Side-chain replacements in a minibinder against ribosomal protein S18-alanine N-acetyltransferase

A tryptophan on a target helix is the most distinctive residue of this site on ribosomal protein S18-alanine N-acetyltransferase from Wielerella bovis. The site also includes strands bearing acidic and hydrophobic side chains, and several largely polar loops. All structures and outcomes here are computed, and none has been tested by experiment.

Target sequence: MIHISHATSEQLPEIMAIDAATNSSAWSLAWWQSVLQSDLDTVLVAQNKQGAILAFIVWQTIVDEMELHLIATATKYRQQGIAQMLMQEMFQAASTANIVRIMLEVRASNHAAQNLYRKLGFSATAVRQKYYRDGEDAVLMEKII

Starting binder sequence: MSEKLRKLLEKMEEELEKLKEEMEELKENLDDGDPDAREKYIRGTYSYDRFKKKYDEFVAKNQ

In silico complex, binder last:
């Protein structure tokens, strides 16, 4: 059974290992520590019965809006619906907090992620040109709650 | 101004200040060659500008 809970600083080594394996722009230790200490940020982990961290999600809440900043599933645990479970936790938190929209940025070339987000109720709203360091555009997407 | 409205305004101000502090830390960590900090800083500037605009409109509407 998969258990979802708030991340702790003791879990950072496992979280960072997943981030490094799945994210070309993996976050530094200092940034992870800052996020865990921020009242604006939420980090959840998904764990199995053995306590292994399978996936994590990070979002920021400011007033009545949320922004998804990072979501990753460890490679060997993919295709088991874990990312969708984490997204549903974010949606439940948004409902409880009277959030009016959730936003995200995604690489213009990442059509698979964009399609997944559309299935979850997000729509493209804008493009930020040359947003990423390599010059790729970001597509902004939002879900109205 | 109602108590409910005043508390919401104070929460918006507090959260804007926390976001600004986070961005200032990111700017200090934009030491040479950290592409991760750059994207987060840029994202933070867009978020700050959006919420600052929302805050200013809220204040103007409730004067």
């Amino acid at each position: 059974m998969i258990h979802i809970s708030h991340a702790t600083s003791e879990q950072l080594p496992e979280i960072m290992a997943i981030d490094a394996a799945t994210n070309s722009s993996a976050w530094s230790l200092a940034w992870w520590q800052s996020v865990l200490q921020s009242d604006l940020d939420t980090v959840l982990v998904a764990q199995n019965k053995q306590g292994a961290i399978l996936a994590f999600i990070v979002w920021q809440t400011i007033v009545d809006e949320m922004e998804l900043h990072l979501i990753a599933t460890a490679t060997k645990y993919r295709q088991q619906g874990i990312a969708q479970m984490l997204m549903q936790e974010m949606f439940q938190a948004a409902s409880t907090a009277n959030i009016v929209r959730i936003m995200l940025e995604v690489r213009a070339s990442n059509h698979a992620a964009q399609n997944l987000y559309r299935k979850l109720g997000f729509s493209a709203t804008a493009v930020r040109q040359k947003y990423y360091r390599d010059g790729e555009d970001a597509v902004l997407m939002e879900k109205i709650i | 101004m109602s108590e409910k409205l005043r508390k919401l305004l104070e929460k918006m101000e507090e959260e804007l200040e926390k976001l600004k502090e986070e961005m200032e830390e990111l700017k200090e960590n934009l030491d040479d060659g950290d592409p991760d900090a750059r994207e987060k800083y840029i994202r933070g500037t867009y978020s700050y500008d959006r919420f600052k605009k929302k805050y200013d409109e809220f204040v103007a509407k409730n004067q």

The 63-residue binder has two helices. The first lies against target Trp31, Leu40 and Val63, and the second runs from target Arg133 past Glu67 to Asp64. Each variant is built from, and compared with, the best design so far, called the working design.

Replacing binder phenylalanine 51 with arginine is predicted to be neutral, and phenylalanine stays. The ring rests on target Ile62 and Val63, whereas arginine keeps Ile62 and forms salt bridges with Glu65 and Glu67. The new charge pairing may offset the lost packing.

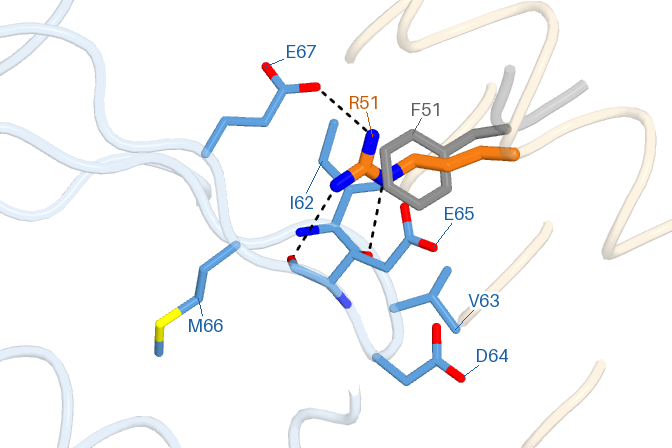
Phenylalanine 51 (gray) to arginine (orange), with target Ile62, Val63, Glu65 and Glu67 (blue). In every panel, a dashed line is a polar contact in that particular model; only those that persist from model to model count as bonds in the text.

Changing lysine 40 and tyrosine 46 both to tryptophan gives a poorer predicted binder. Lys40 originally lies against target Trp27 and Trp31, and Tyr46 against Arg128. The variant cannot be placed reliably, so the effect of either bulky ring is unresolved.

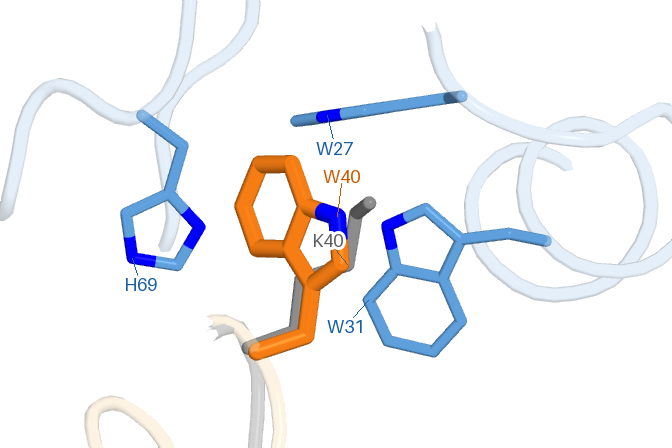
Lysine 40 to tryptophan, with target Trp27, Trp31 and His69.

With glutamate 22 changed to histidine, predicted affinity rises, and this becomes the working design. Histidine keeps the contact with target Trp31 and loses a hydrogen bond to Gln60, but removes a negative charge near Asp41, plausibly relieving repulsion. The binder also shifts: its Glu15 now bonds to target Gln60 and its Lys18 meets Trp31 and Asp41, while its Leu26, Pro35 and Arg38 give up earlier contacts.

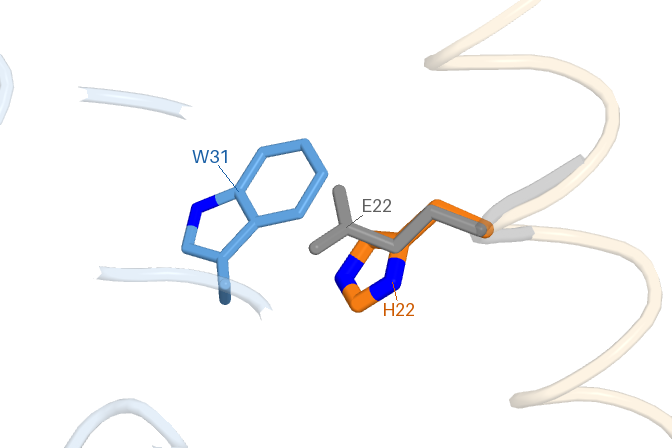
Glutamate 22 to histidine, with target Trp31.

Phenylalanine 51 to lysine scores far below the new working design. In the shifted arrangement the ring sits against target Leu40, Gln60 and Ile62. Losing that packing may be why the variant has no dependable binding position.

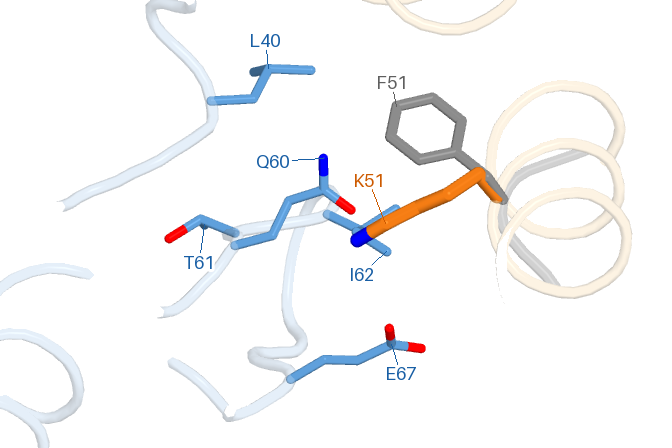
Phenylalanine 51 to lysine, with target Leu40, Gln60 and Ile62.

Phenylalanine 51 to arginine, now alongside binder His22, is predicted to be strongly deleterious, and its placement is uncertain. The same replacement is neutral in the starting design, which suggests that the shifted binder relies more on the ring.

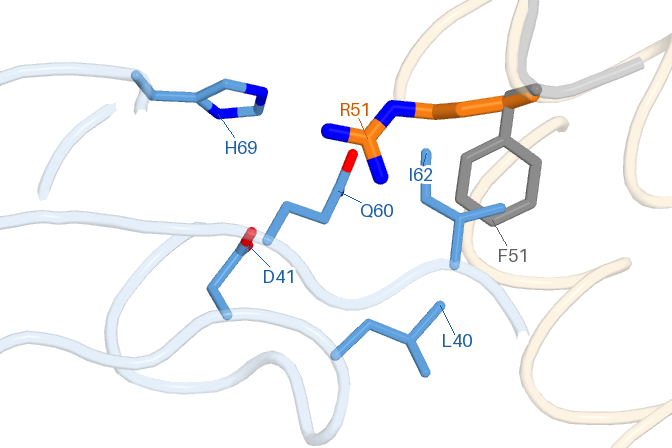
Phenylalanine 51 to arginine, with target Leu40, Gln60 and Ile62.

Serine 2 to isoleucine with glutamate 15 to glutamine lowers predicted affinity. Position 2 makes no lasting contact in either form. Gln15 exchanges hydrogen bonds to target Ser38 and Gln60 for bonding to the Val63 backbone, and binder Lys18 loses its salt bridge to Asp41. These losses may outweigh the removal of another negative charge near target Asp41.

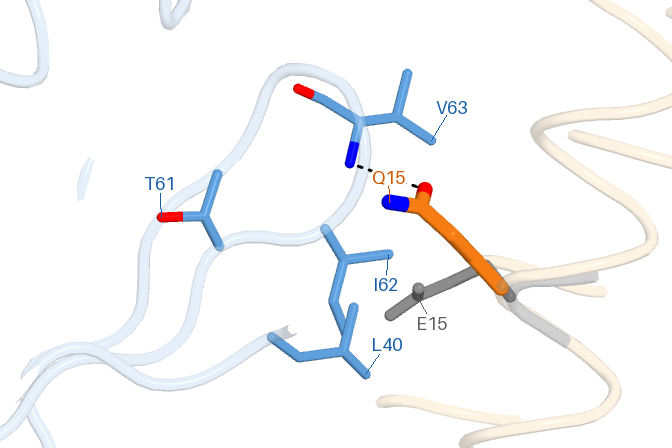
Glutamate 15 to glutamine, with target Leu40, Ile62 and Val63.

Arginine 50 to histidine with phenylalanine 51 to lysine makes a much poorer predicted binder. The pair removes both the arginine that bridges to target Glu67 and the ring that rests on Ile62. No reliable complex emerges to show what the new side chains do.

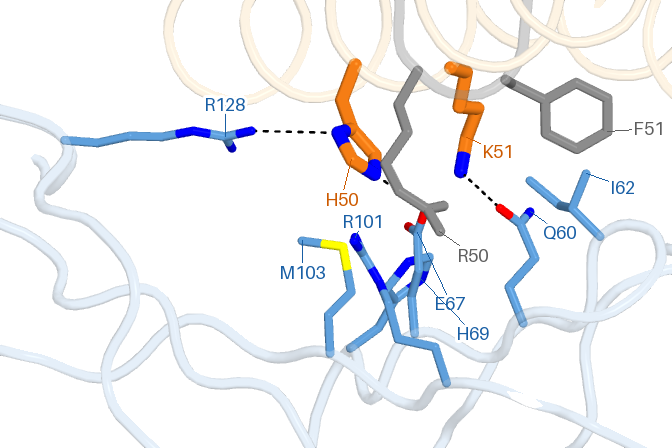
Arginine 50 to histidine and phenylalanine 51 to lysine, with target Ile62, Glu67 and Met103.

Phenylalanine 58 to tyrosine is predicted to be very harmful. Binder Phe58 lies on target Val63, where an added hydroxyl might be poorly accommodated, but the variant's position is too uncertain to confirm this.

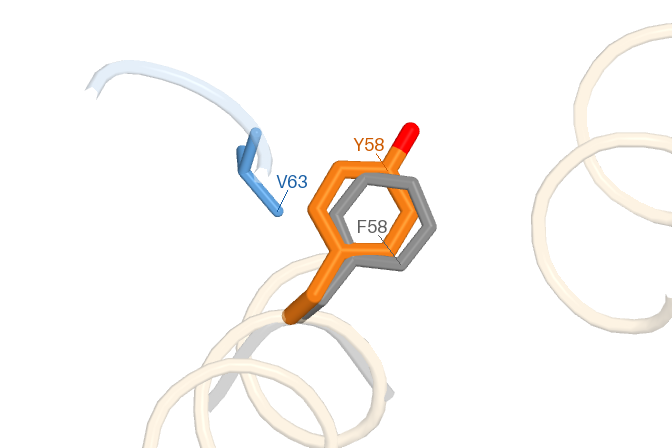
Phenylalanine 58 to tyrosine, with target Val63.

Tyrosine 46 to glutamine scores below the working design. Tyrosine lies against target Arg128 and Tyr131, while glutamine reaches only Tyr131, to which it hydrogen-bonds. The broad ring probably covers this surface better.

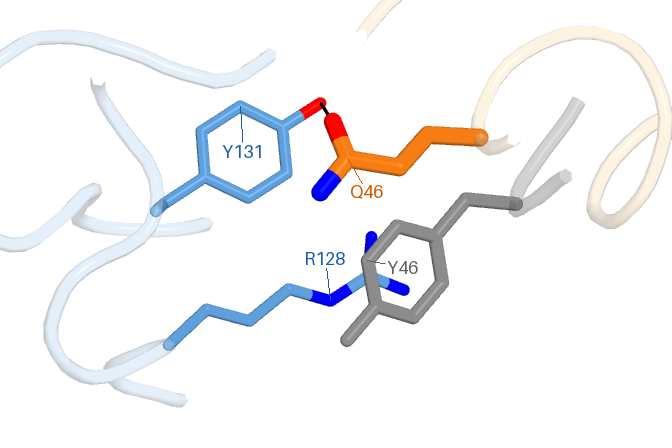
Tyrosine 46 to glutamine, with target Arg128 and Tyr131.

When arginine 38 becomes lysine and lysine 40 becomes serine, predicted affinity falls. The original side chains hydrogen-bond to the target backbone at Lys130 and Ala26, respectively. Lys38 finds no steady partner and Ser40 only grazes target Ser25, so shorter reach at either position may be responsible.

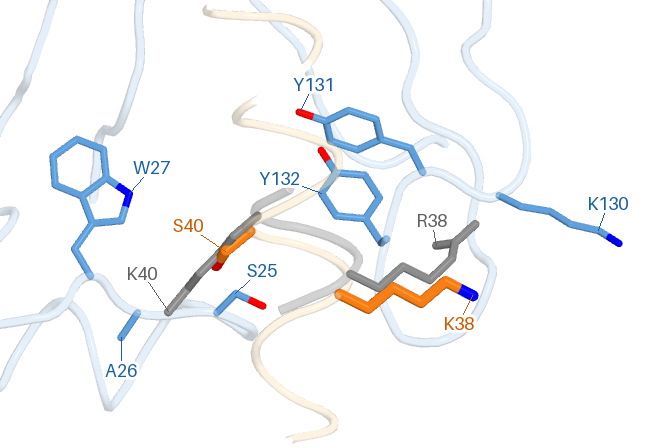
Arginine 38 to lysine and lysine 40 to serine, with target Ser25, Ala26 and Lys130.

Changing proline 35 and aspartate 36 both to glutamine is predicted to be deleterious. Position 35 only brushes target Arg133 in either form. Position 36 trades its salt bridge with Arg133 for a hydrogen bond to the target Ser24 backbone, which seems the likelier cost.

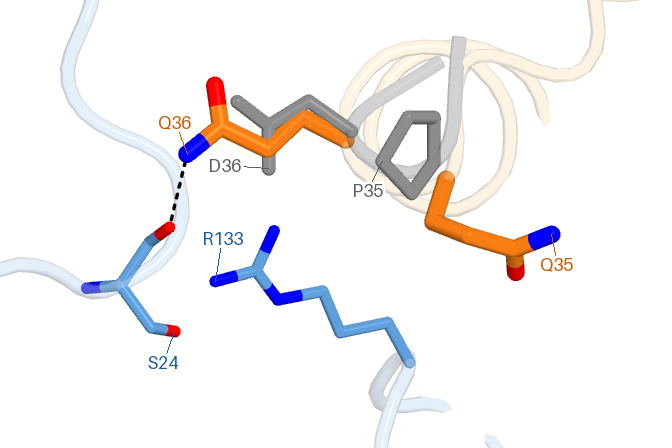
Proline 35 and aspartate 36 to glutamine, with target Ser24 and Arg133.

Lysine 40 to phenylalanine yields a poorer predicted binder. The ring keeps contact with target Ser25 and adds Trp27, but cannot hydrogen-bond to the Ala26 backbone as lysine does. This loop appears to favor a long hydrogen-bond donor over aromatic bulk.

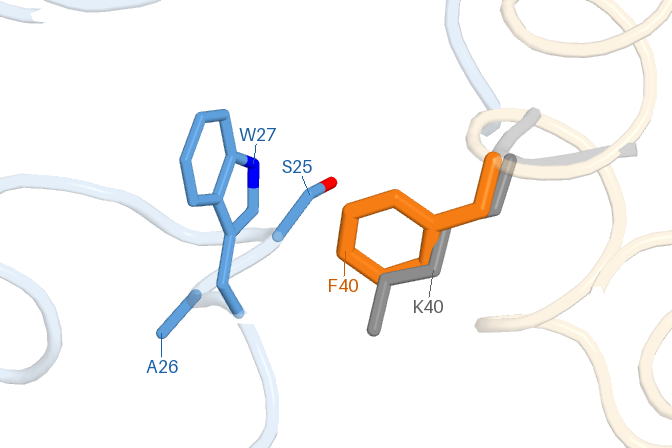
Lysine 40 to phenylalanine, with target Ser25, Ala26 and Trp27.

Arginine 50 to tyrosine scores far above the working design and is carried forward. The salt bridge to target Glu67 goes, but tyrosine still lies against Glu67 and Met103, adds Ile62 and hydrogen-bonds to Glu65. A ring with a polar tip seems well matched to these partly hydrophobic, partly acidic strands.

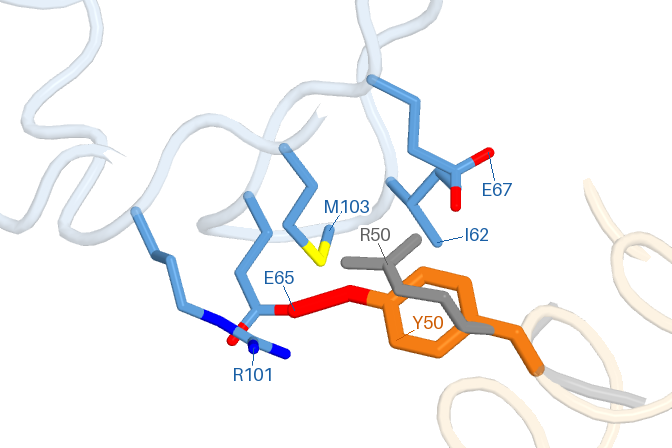
Arginine 50 to tyrosine, with target Ile62, Glu65, Glu67 and Met103.

With binder Tyr50 in place, phenylalanine 51 to lysine makes predicted affinity fall sharply. The ring's packing against target Leu40, Gln60 and Ile62 is again removed, and no trustworthy arrangement results.

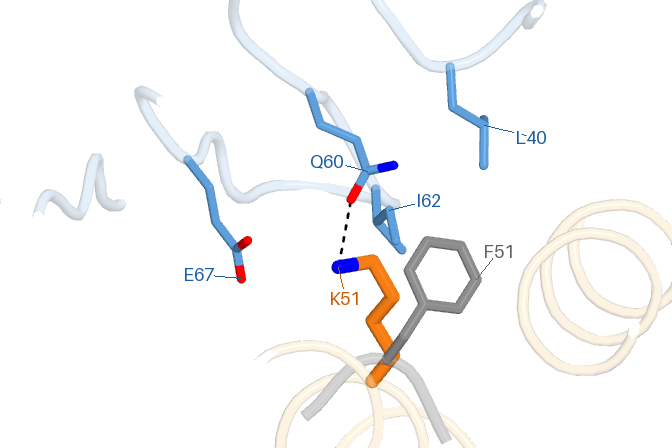
Phenylalanine 51 to lysine, with target Leu40, Gln60, Ile62 and Glu67.

Glutamate 39 to glutamine is predicted to be strongly deleterious. Glu39 lies against target Ser25, Tyr132 and Arg133 and hydrogen-bonds to the Arg133 backbone. Since glutamine is similar in size, the lost charge is a likely cause, although the variant cannot be positioned with confidence.

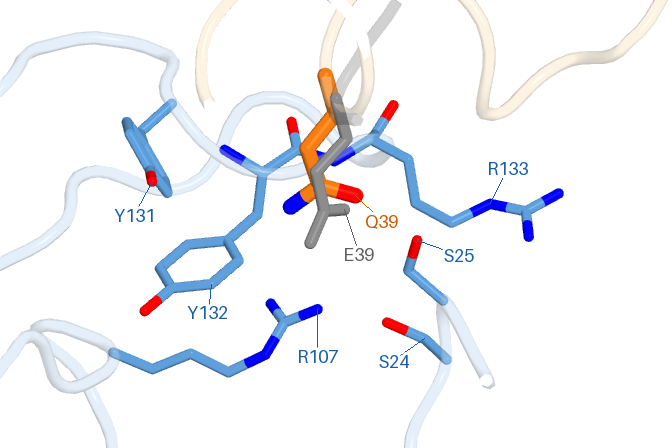
Glutamate 39 to glutamine, with target Ser25, Tyr132 and Arg133.

Phenylalanine 58 to leucine scores far below the working design. The smaller side chain may cover target Val63 less well than the ring, but the modelled complex is too uncertain to tell.

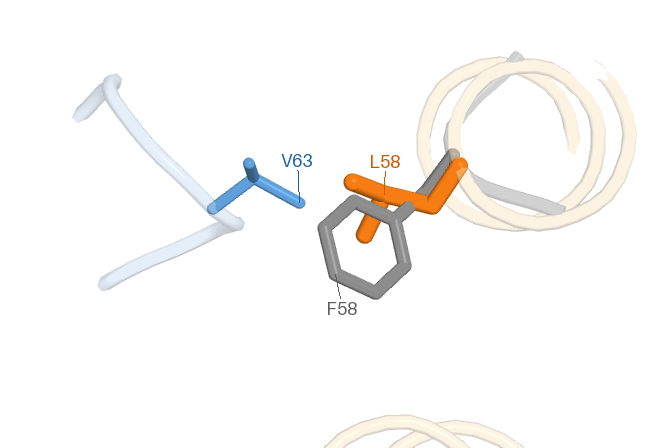
Phenylalanine 58 to leucine, with target Val63.

Phenylalanine 51 to lysine together with phenylalanine 58 to leucine is predicted to be beneficial, and both enter the working design. Lys51 gives up target Leu40, keeps Ile62, hydrogen-bonds to Gln60 and forms a salt bridge with Glu67. Leu58 only grazes target Val63, which binder Lys54 now contacts. Each replacement alone is predicted to be very harmful in the same background, so the gain belongs to the pair. The contacts do not explain this dependence.

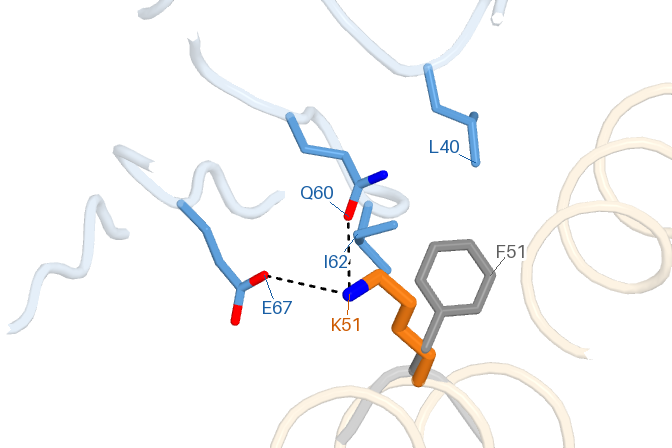
Phenylalanine 51 to lysine, with target Leu40, Gln60, Ile62 and Glu67.

Glutamate 15 to tryptophan with histidine 22 to glutamine gives a much poorer predicted binder. The glutamate that bonds to target Gln60 and the ring that rests on Trp31 are both removed. Without a reliable complex, their contributions cannot be separated.

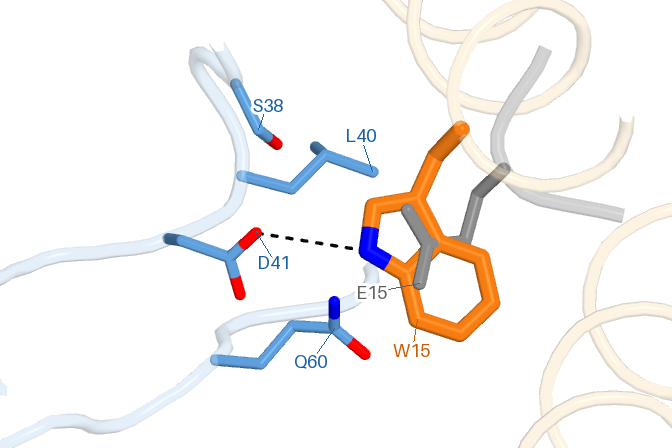
Glutamate 15 to tryptophan, with target Ser38, Leu40, Asp41 and Gln60.

Changing aspartate 36 and tyrosine 46 both to alanine lowers predicted affinity steeply. Asp36 bonds to target Ser25 and Arg133, and Tyr46 covers Arg128 and Tyr131. Alanine is presumably too short for either role, and the variant settles into no clear position.

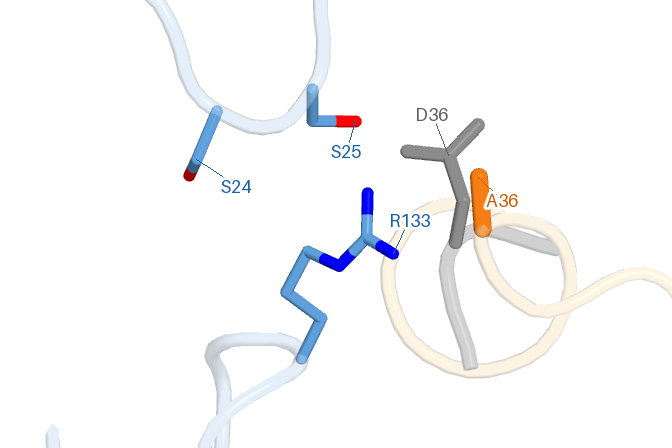
Aspartate 36 to alanine, with target Ser24, Ser25 and Arg133.

The best design overall carries glutamate 22 to histidine, arginine 50 to tyrosine, phenylalanine 51 to lysine and phenylalanine 58 to leucine. It scores far above the start, and its interface is predicted with confidence.

Final binder sequence: MSEKLRKLLEKMEEELEKLKEHMEELKENLDDGDPDAREKYIRGTYSYDYKKKKYDELVAKNQ

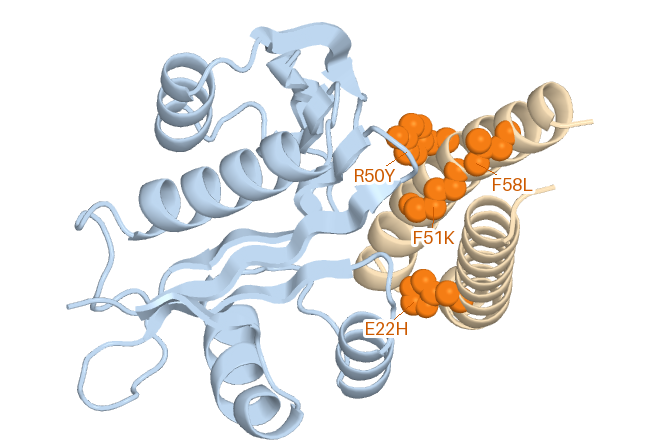
The final complex, with the target pale blue, the binder pale orange and the side chains that differ from the start as orange spheres.

Against the target's strands, the predictions favor a polar-tipped ring, tyrosine, at binder position 50, while binder Arg43 and Lys54, neither of them varied, pair with nearby target acids. Lysine at 51 is favored only together with leucine at 58; otherwise both are best left as phenylalanine. On the first helix, the predictions favor histidine at 22 against target Trp31 and glutamate at 15 bonding to Gln60. The target's loops are best matched by acidic side chains at binder positions 36 and 39 near Arg133, lysine at 40 for backbone hydrogen bonds, and tyrosine at 46 across Arg128 and Tyr131. The predictions argue against an acid at 22 near target Asp41, neutral replacements for the loop-facing acids, aromatic bulk at 40, smaller side chains at 46, and assuming that a replacement acts the same way once its neighbors change.